# Editing a nanobody against a Strongyloididae protein-disulfide reductase

The target was a protein-disulfide reductase from Strongyloididae, possibly a single domain of it: MNVQKLVNDVDLYRGEENEGKGSSILKGHVVGLYFSAGWCGPCRQFTPKLKRFYENVKKEGKKFEIIFISVDREKEDCFEYYEEKMGKWLMMDYNLDDAQSLKEQCSIQTIPSFKIVKSDGTIVVEDARSAVVDEGSDNPLALFEKWEQYAF

The starting nanobody, numbered sequentially along its chain, was: QVKLEESGGGSVQTGGSLRLTCAASGRTQFVLSTGWFRQAPGKEREFVSGIIRSGSSTGYADSVKGRFTISRDNAKNTVDLQMNSLKPEDTAIYYCAAAATKRVPYGEEDFKYWGQGTQVTVSS

Modelled complex:
């Protein structure tokens, strides 16, 4: 699986800020890959739940990064969706070929999709979306700590 | 980073024209709408005109309709405000602002990125 190269060897952005290479900024973090698009109704319903979960985990000082991988059909839709709806997490620059490669490597068939990965690209939580929906509101730190154990 | 830089300000007589330009640089993917605001001495900053990146939607304050025209050049990442039939009451500092939305916002609180402003002075 070539997820490590597509994430670690590219620049990652927090909004307008280039945060540097994934290999540098993701070290020591639990990493989630979020495949999403603004045109997708279920994505628009899930994104605010993921945002609340992320914020609750981050305010407790946990090392957690989410990487938005856009499958929006137009670049402007990607940046509007990110700015208006997403938390202050990371994004890959808009590139449909890169997004398609990651979808294939992660066996993504539907969106929204949210997966937790190790630093070597191994997927350790295949359906983190359902976990956020079912467990993330009531016990966000407990859910995150399970992922932390799997990732390290 | 997104940077906005205004140019084209200056002094003109009543009835004159000026063309303001807002140039965006940096991560301009977040510049999906651009607006002009103005602030006269002692007054609140007010919306003047706005345009989305596609050019399909524009907005104007009632006080400038028919006199001002907003346009954009996406290849240059610029938005222009052509100001005709200028009046002394158009005297103000003019600010460029931008937001990551595909609609024209009218409130200054809806715009995330701001320029430093350019002075326009219209004399009798």
């Amino acid at each position: 699986m070539n997820v490590q190269k597509l994430v670690n060897d590219v620049d990652l952005y927090r909004g307008e800020e280039n945060e540097g290479k994934g290999s540098s900024i993701l070290k020591g973090h639990v990493v989630g890959l979020y495949f999403s698009a603004g045109w997708c109704g279920p994505c628009r319903q899930f994104t605010p739940k993921l945002k609340r979960f992320y914020e609750n985990v981050k305010k407790e000082g946990k090392k957690f990064e989410i990487i938005f991988i856009s499958v929006d059909r137009e670049k402007e839709d990607c940046f509007e969706y990110y700015e208006e709806k997403m938390g202050k997490w990371l994004m890959m620059d808009y590139n449909l070929d890169d997004a398609q490669s990651l979808k294939e490597q992660c066996s993504i068939q539907t969106i929204p999709s949210f997966k937790i990965v190790k630093s070597d690209g191994t997927i350790v939580v295949e359906d983190a979306r359902s976990a956020v929906v079912d467990e993330g509101s009531d016990n966000p730190l407990a859910l995150f700590e399970k992922w932390e154990q799997y990732a390290f | 980073q997104v940077k906005l830089e205004e140019s084209g300000g200056g002094s003109v007589q009543t009835g004159g024209s000026l063309r303001l330009t807002c140039a965006a640089s940096g991560r301009t993917q977040f510049v999906l709408s651009t607006g002009w605001f103005r602030q006269a001495p002692g007054k609140e900053r007010e919306f003047v005109s706005g345009i989305i990146r596609s050019g399909s939607s524009t907005g104007y304050a009632d006080s400038v309709k028919g006199r001002f025209t907003i346009s954009r050049d996406n290849a240059k990442n610029t938005v222009d405000l052509q100001m005709n039939s200028l009046k002394p009451e158009d005297t103000a500092i003019y600010y460029c602002a931008a937001a990551a939305t595909k609609r024209v916002p009218y409130g200054e609180e809806d715009f995330k990125y701001w320029g430093q402003g350019t002075q326009v002075t219209v004399s009798s």

All structures and binding outcomes here are predictions from modeled complexes, not measurements.

## Y113R

The binder's Y113, in CDR3, lay against the target's loop residue E16 and hydrogen-bonded to it. With Y113R, predicted binding went up, and this variant became the current lead.

The arginine stayed against E16 and formed salt bridges with it and with the target's helical E83. The binder's K112 lost its bridges to those glutamates, while its V2 gained contact with E16. A long cationic side chain probably suited this acidic spot better than a phenol.

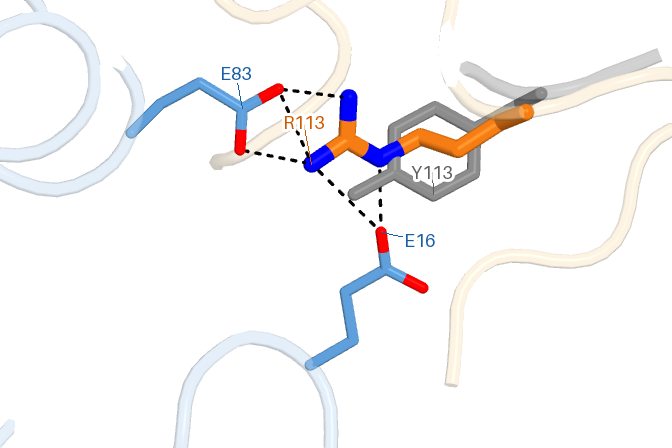
Y113R beside the target's E16 and E83, with the old side chain gray, the new one orange and target residues blue. These views use one predicted model apiece and draw its polar contacts as dashes; a bond that most other predictions lack is treated as absent in the text.

## F30P and A100K

The binder's F30, in CDR1, nestled against the target's G15, E16, F79 and Y82, and its A100, in CDR3, touched E83. The F30P and A100K changes together hurt predicted binding badly.

The variant could not be placed reliably on the target. Proline removed an aromatic ring and lysine added bulk at a close contact, so either could have been responsible.

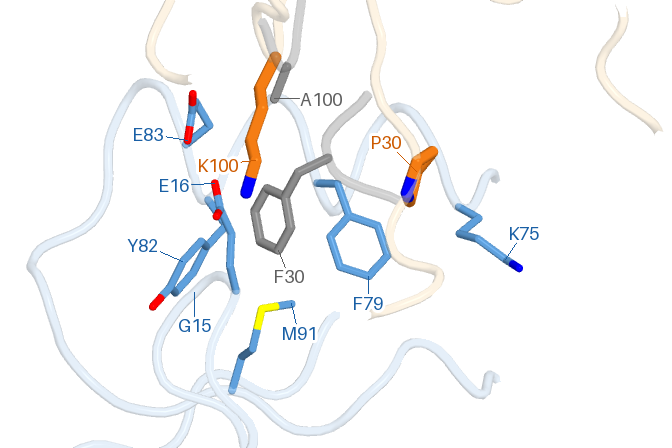
F30P and A100K overlaid on the earlier design's pose, near the target's E16, F79, Y82 and E83.

## K102F and R103P

In CDR3, K102 formed salt bridges with the target's E74 and D77 and a backbone hydrogen bond to E80, while R103 paired with E80 and E84. Carrying K102F and R103P, the binder was predicted to bind far worse than the current lead.

No trustworthy complex emerged. Stripping positive charge from opposite an acidic helix was a likely cause, though proline may also have distorted the loop.

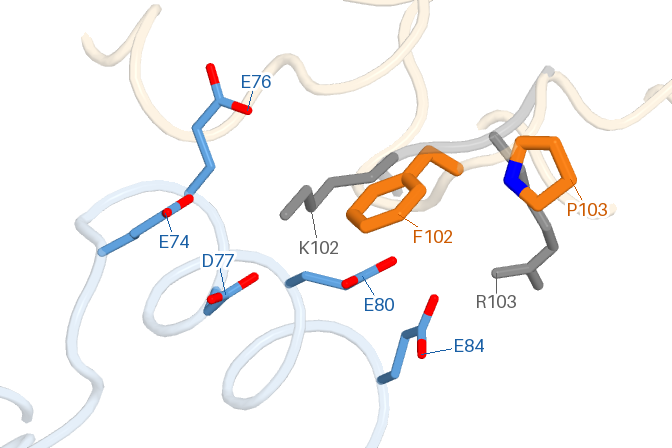
K102F and R103P overlaid on the earlier design's pose, near the target's E74, D77, E80 and E84.

## A99V

The binder's A99, in CDR3, had no persistent contact with the target. With A99V, predicted binding rose, and the variant became the current lead.

Valine reached the target's E83, and the neighboring A100 gained a backbone hydrogen bond to it. The binder's T101 traded hydrogen bonds to E80 and E84 for packing against E84, and K102 let go of E74. The branched side chain probably filled a small gap and settled the loop against the helix.

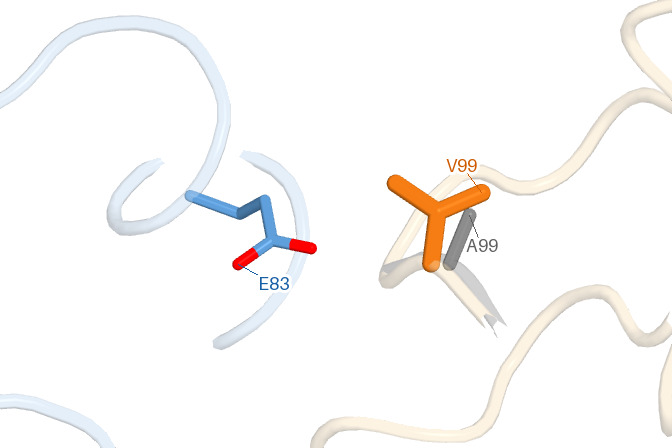
A99V beside the target's E83.

## T101K and R113Y

The binder's T101 rested against the target's E84, and its R113 bridged E16 and E83. The T101K and R113Y changes, the latter restoring the starting residue, sharply weakened predicted binding.

The model found no convincing arrangement for the complex. Losing the arginine's salt bridges was a plausible cause, but this variant alone could not separate the edits.

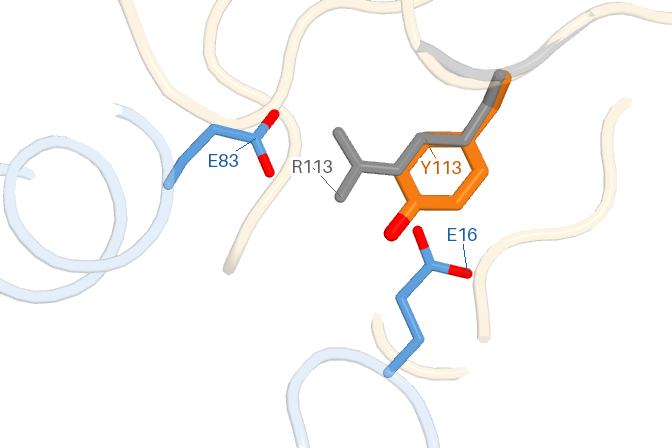
R113Y overlaid on the earlier design's pose, near the target's E16 and E83.

## F30Y and A100G

The binder's F30 sat among the target's G15, E16, F79 and Y82, and its A100 met E83 through both packing and a backbone hydrogen bond. Carrying F30Y and A100G, the binder was expected to bind much worse than the current lead.

Its position on the target was uncertain. The added hydroxyl may have fitted poorly, or glycine may have loosened CDR3; neither edit was tried alone.

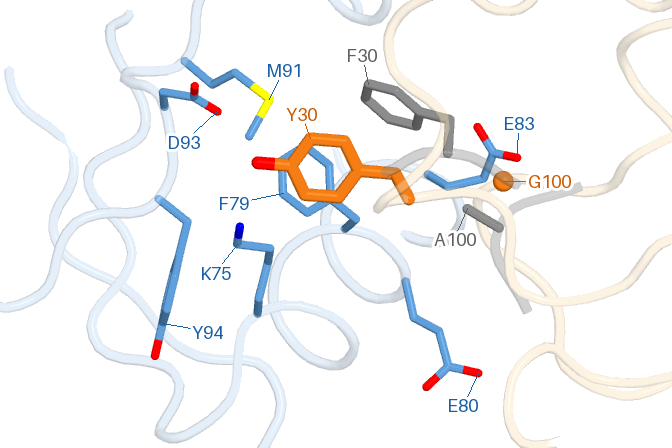
F30Y and A100G overlaid on the earlier design's pose, near the target's F79, E80, E83 and M91.

## T101K

This variant changed only T101, the CDR3 residue lying against the target's E84. With T101K, predicted binding stayed about level, and the current lead was kept.

Lysine held that contact and added a salt bridge to E84, while the binder's S54 and K102 picked up contacts with E76. The ion pair may have barely repaid the cost of desolvating and ordering a lysine. This result also pointed to R113Y, alone or in combination, as the trouble in the earlier pair.

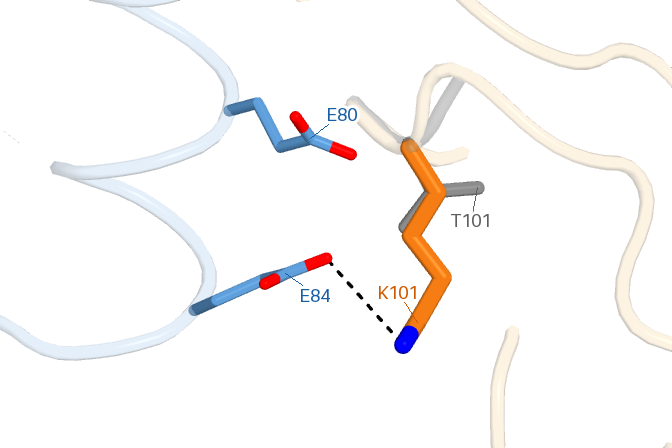
T101K beside the target's E80 and E84.

## A100K

The binder's A100 sat against the target's E83, its backbone hydrogen-bonded to that glutamate. The A100K change by itself hurt predicted binding severely.

The variant had no dependable binding mode. Although the charge looked complementary, there was probably no room for a long side chain where the backbone came so close to the helix. This edit could have been enough to sink the earlier pairing with F30P.

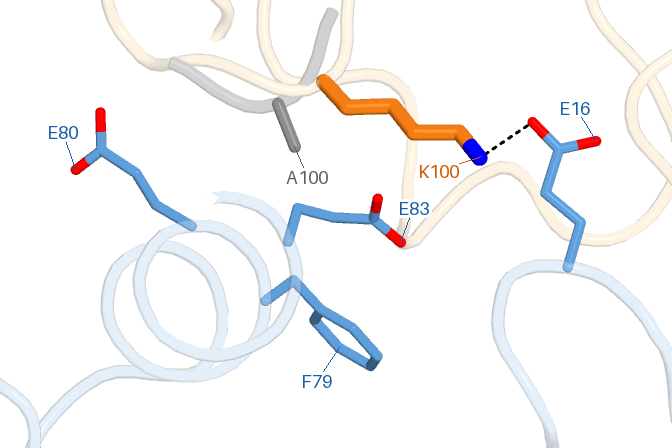
A100K near the target's E16, F79, E80 and E83.

## R27I

The binder's R27, in CDR1, lay along the target's Y13, E16 and F79, hydrogen-bonded to the G15 backbone and formed a salt bridge with D93. Carrying R27I, the binder was predicted to bind far worse than the current lead.

Isoleucine still touched Y13 and E16 but lost F79, G15 and D93. Arginine offered both a long stem for packing and a charged, hydrogen-bonding tip, and a short hydrocarbon apparently could not replace that combination.

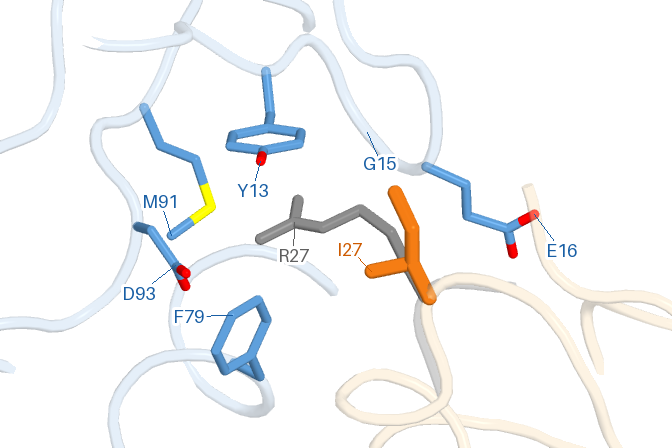
R27I among the target's Y13, G15, E16, F79 and D93.

## F30W

The binder's F30 lay between the target's G15–E16 loop and the helical aromatics F79 and Y82. With F30W, predicted binding went down.

Tryptophan kept those contacts and reached the target's M91. The binder's A100 gained contact with F79, but R27 lost it. The larger ring may have crowded its neighbors, so touching more of the target did not mean fitting it better.

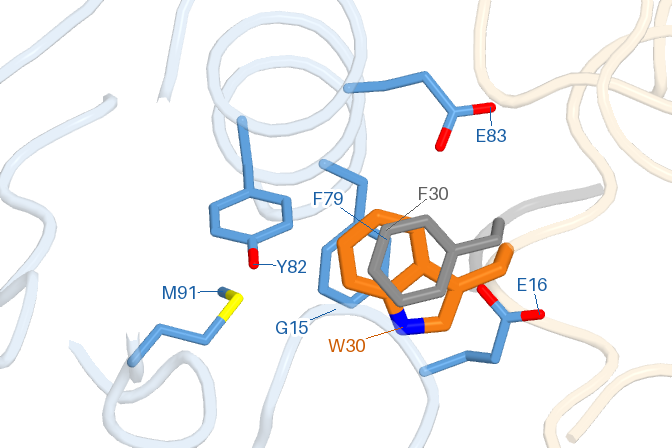
F30W among the target's G15, E16, F79, Y82 and M91.

## S57D and D110E

Neither the binder's S57, in CDR2, nor its D110, in CDR3, touched the target consistently. Together, the S57D and D110E changes helped predicted binding, and this variant became the current lead.

The new residues also made no lasting target contact. Elsewhere, the binder's S54 gained a hydrogen bond to the target's E76, K102 settled against E76, and T101 switched from packing to hydrogen bonding with E84. An indirect effect on the loops was possible, but the contacts did not explain the gain, and neither edit could be credited alone.

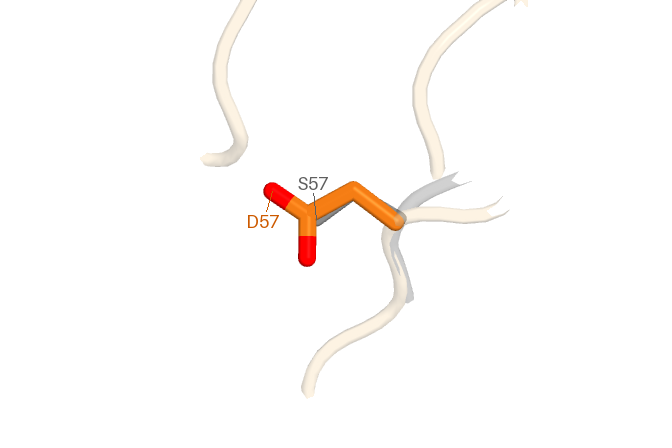
S57D, with no target residue near enough to be drawn.

## T101K with S57D and D110E in place

In the current lead, the binder's T101 now hydrogen-bonded to the target's E84. Carrying T101K, the binder was predicted to bind about as well as that lead, which was retained.

Lysine replaced the hydrogen bond with a salt bridge to the same glutamate. As before, the position seemed to accept either polar partner for E84 without rewarding the charge.

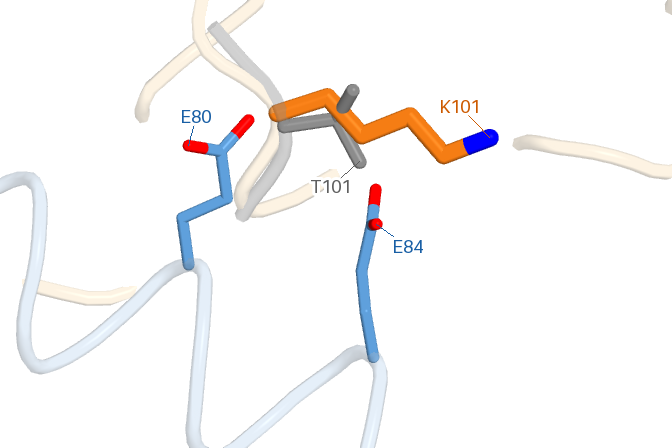
T101K near the target's E80 and E84.

## V99N

The binder's V99 rested against the target's E83. With V99N, predicted binding fell.

Asparagine only grazed E83. It is close to valine in size but polar and unbranched at the beta carbon, so it probably filled the gap less well. Together with the gain over alanine, this suggested that compact nonpolar packing was what counted here.

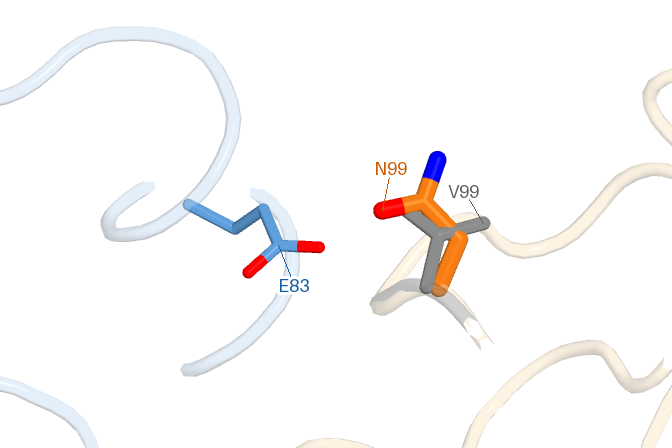
V99N beside the target's E83.

## V99Y and K102Y

The binder's V99 touched the target's E83, while its K102 lay along E76 and E80, paired with D77 and made a backbone hydrogen bond to E80. The V99Y and K102Y changes greatly reduced predicted binding.

No credible docked structure resulted. Tyrosine may have been too large at position 99, and at 102 it removed the charge facing D77. The contributions could not be separated.

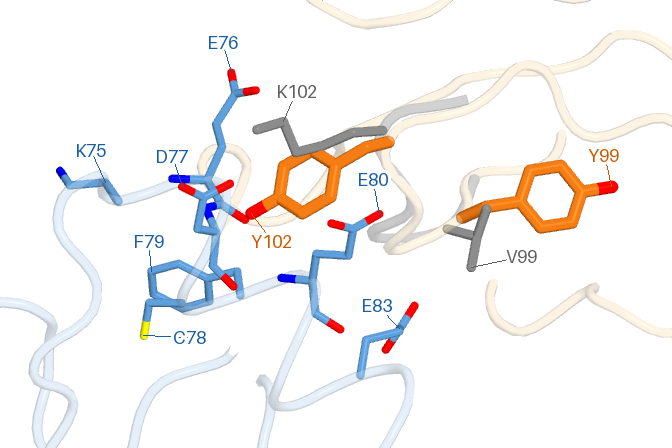
K102Y and V99Y overlaid on the earlier design's pose, near the target's E76, D77, E80 and E83.

## A100K with S57D and D110E in place

The binder's A100 still lay against the target's E83 and hydrogen-bonded to it through the backbone. Carrying A100K, the binder was expected to bind far worse than the current lead.

Again it could not be positioned with any certainty. The same result in a different background supported the idea that space, more than charge, governed this position.

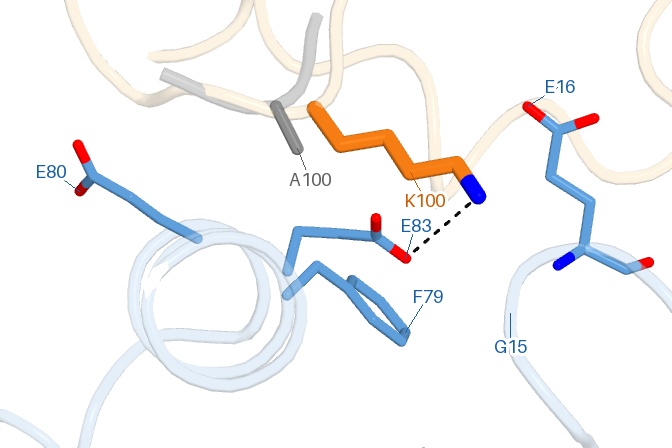
A100K near the target's G15, E16, F79, E80 and E83.

## F30L

The binder's F30 still contacted the target's G15, E16, F79 and Y82. With F30L, predicted binding declined.

Leucine kept E16 and F79 but no longer reached G15 or Y82. Since the larger tryptophan had also lost ground, hydrophobicity alone seemed insufficient; the site probably matched the size and flat shape of a phenyl ring.

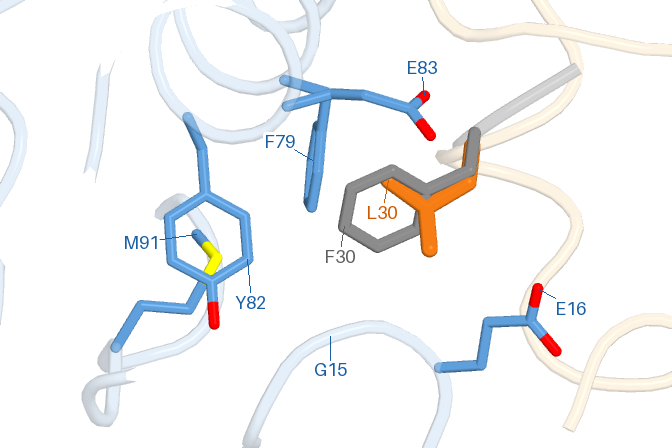
F30L among the target's G15, E16, F79 and Y82.

## R27F

The binder's R27 combined packing against the target's Y13, E16 and F79 with polar bonds to G15 and D93. The R27F change hurt predicted binding heavily.

Phenylalanine preserved the packing but lost the hydrogen bond to the G15 backbone and the salt bridge to D93. A new hydrogen bond from the binder's T101 to E80 did not compensate. Isoleucine had lost the same polar bonds, so arginine's guanidinium was probably the critical part.

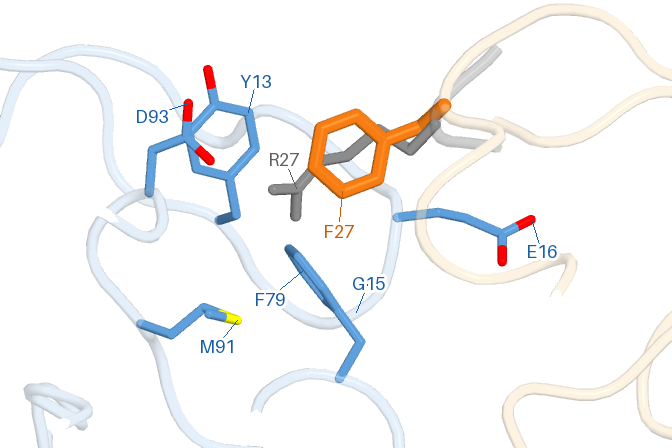
R27F among the target's Y13, G15, E16, F79 and D93.

## The best design and what the target wants

The best design carried Y113R, A99V, S57D and D110E. It was predicted to bind far better than the starting nanobody, with a confidently modeled interface.

Its sequence was: QVKLEESGGGSVQTGGSLRLTCAASGRTQFVLSTGWFRQAPGKEREFVSGIIRSGSDTGYADSVKGRFTISRDNAKNTVDLQMNSLKPEDTAIYYCAAVATKRVPYGEEEFKRWGQGTQVTVSS

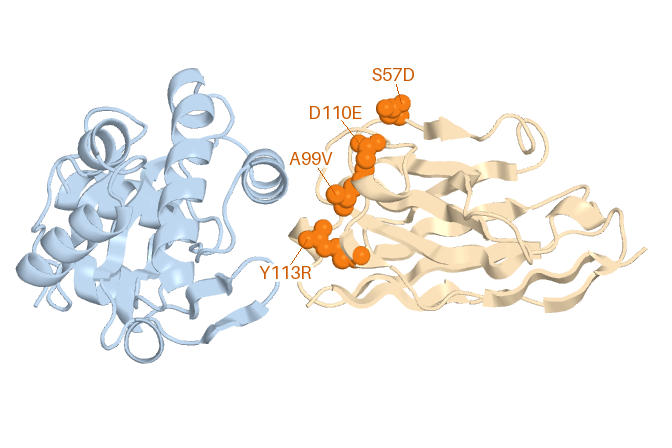
The whole final complex, with the target pale blue, the binder pale orange and side chains that differ from the start as orange spheres.

The target offered an acidic helix face from E76 to E84, the loop around G15 and E16, and an aromatic patch at F79 and Y82. The predictions favored precisely placed positive charges on the binder: R27 reaching the target's D93 and G15 backbone, and R113 bridging E16 and E83. They were also consistent with keeping K102 opposite D77, although it was only ever changed alongside another residue.

Elsewhere, fit seemed to matter most. The predictions favored phenylalanine at binder position 30 against the aromatic patch, and valine at 99 and a small alanine at 100 against E83. Position 101 accepted threonine or lysine as a partner for E84. The binder's Q1 and V2 held the target's E16, and its Q29, L32, S54 and K112 lined the helix, but none was varied. S57D and D110E were favored as a pair, for no evident reason.

The predictions argued against hydrophobic replacements for the binder's R27, a larger ring or a leucine at 30, asparagine at 99 and lysine at 100. Even on so acidic a surface, they favored added positive charge only where it appeared to have both room and well-placed partners.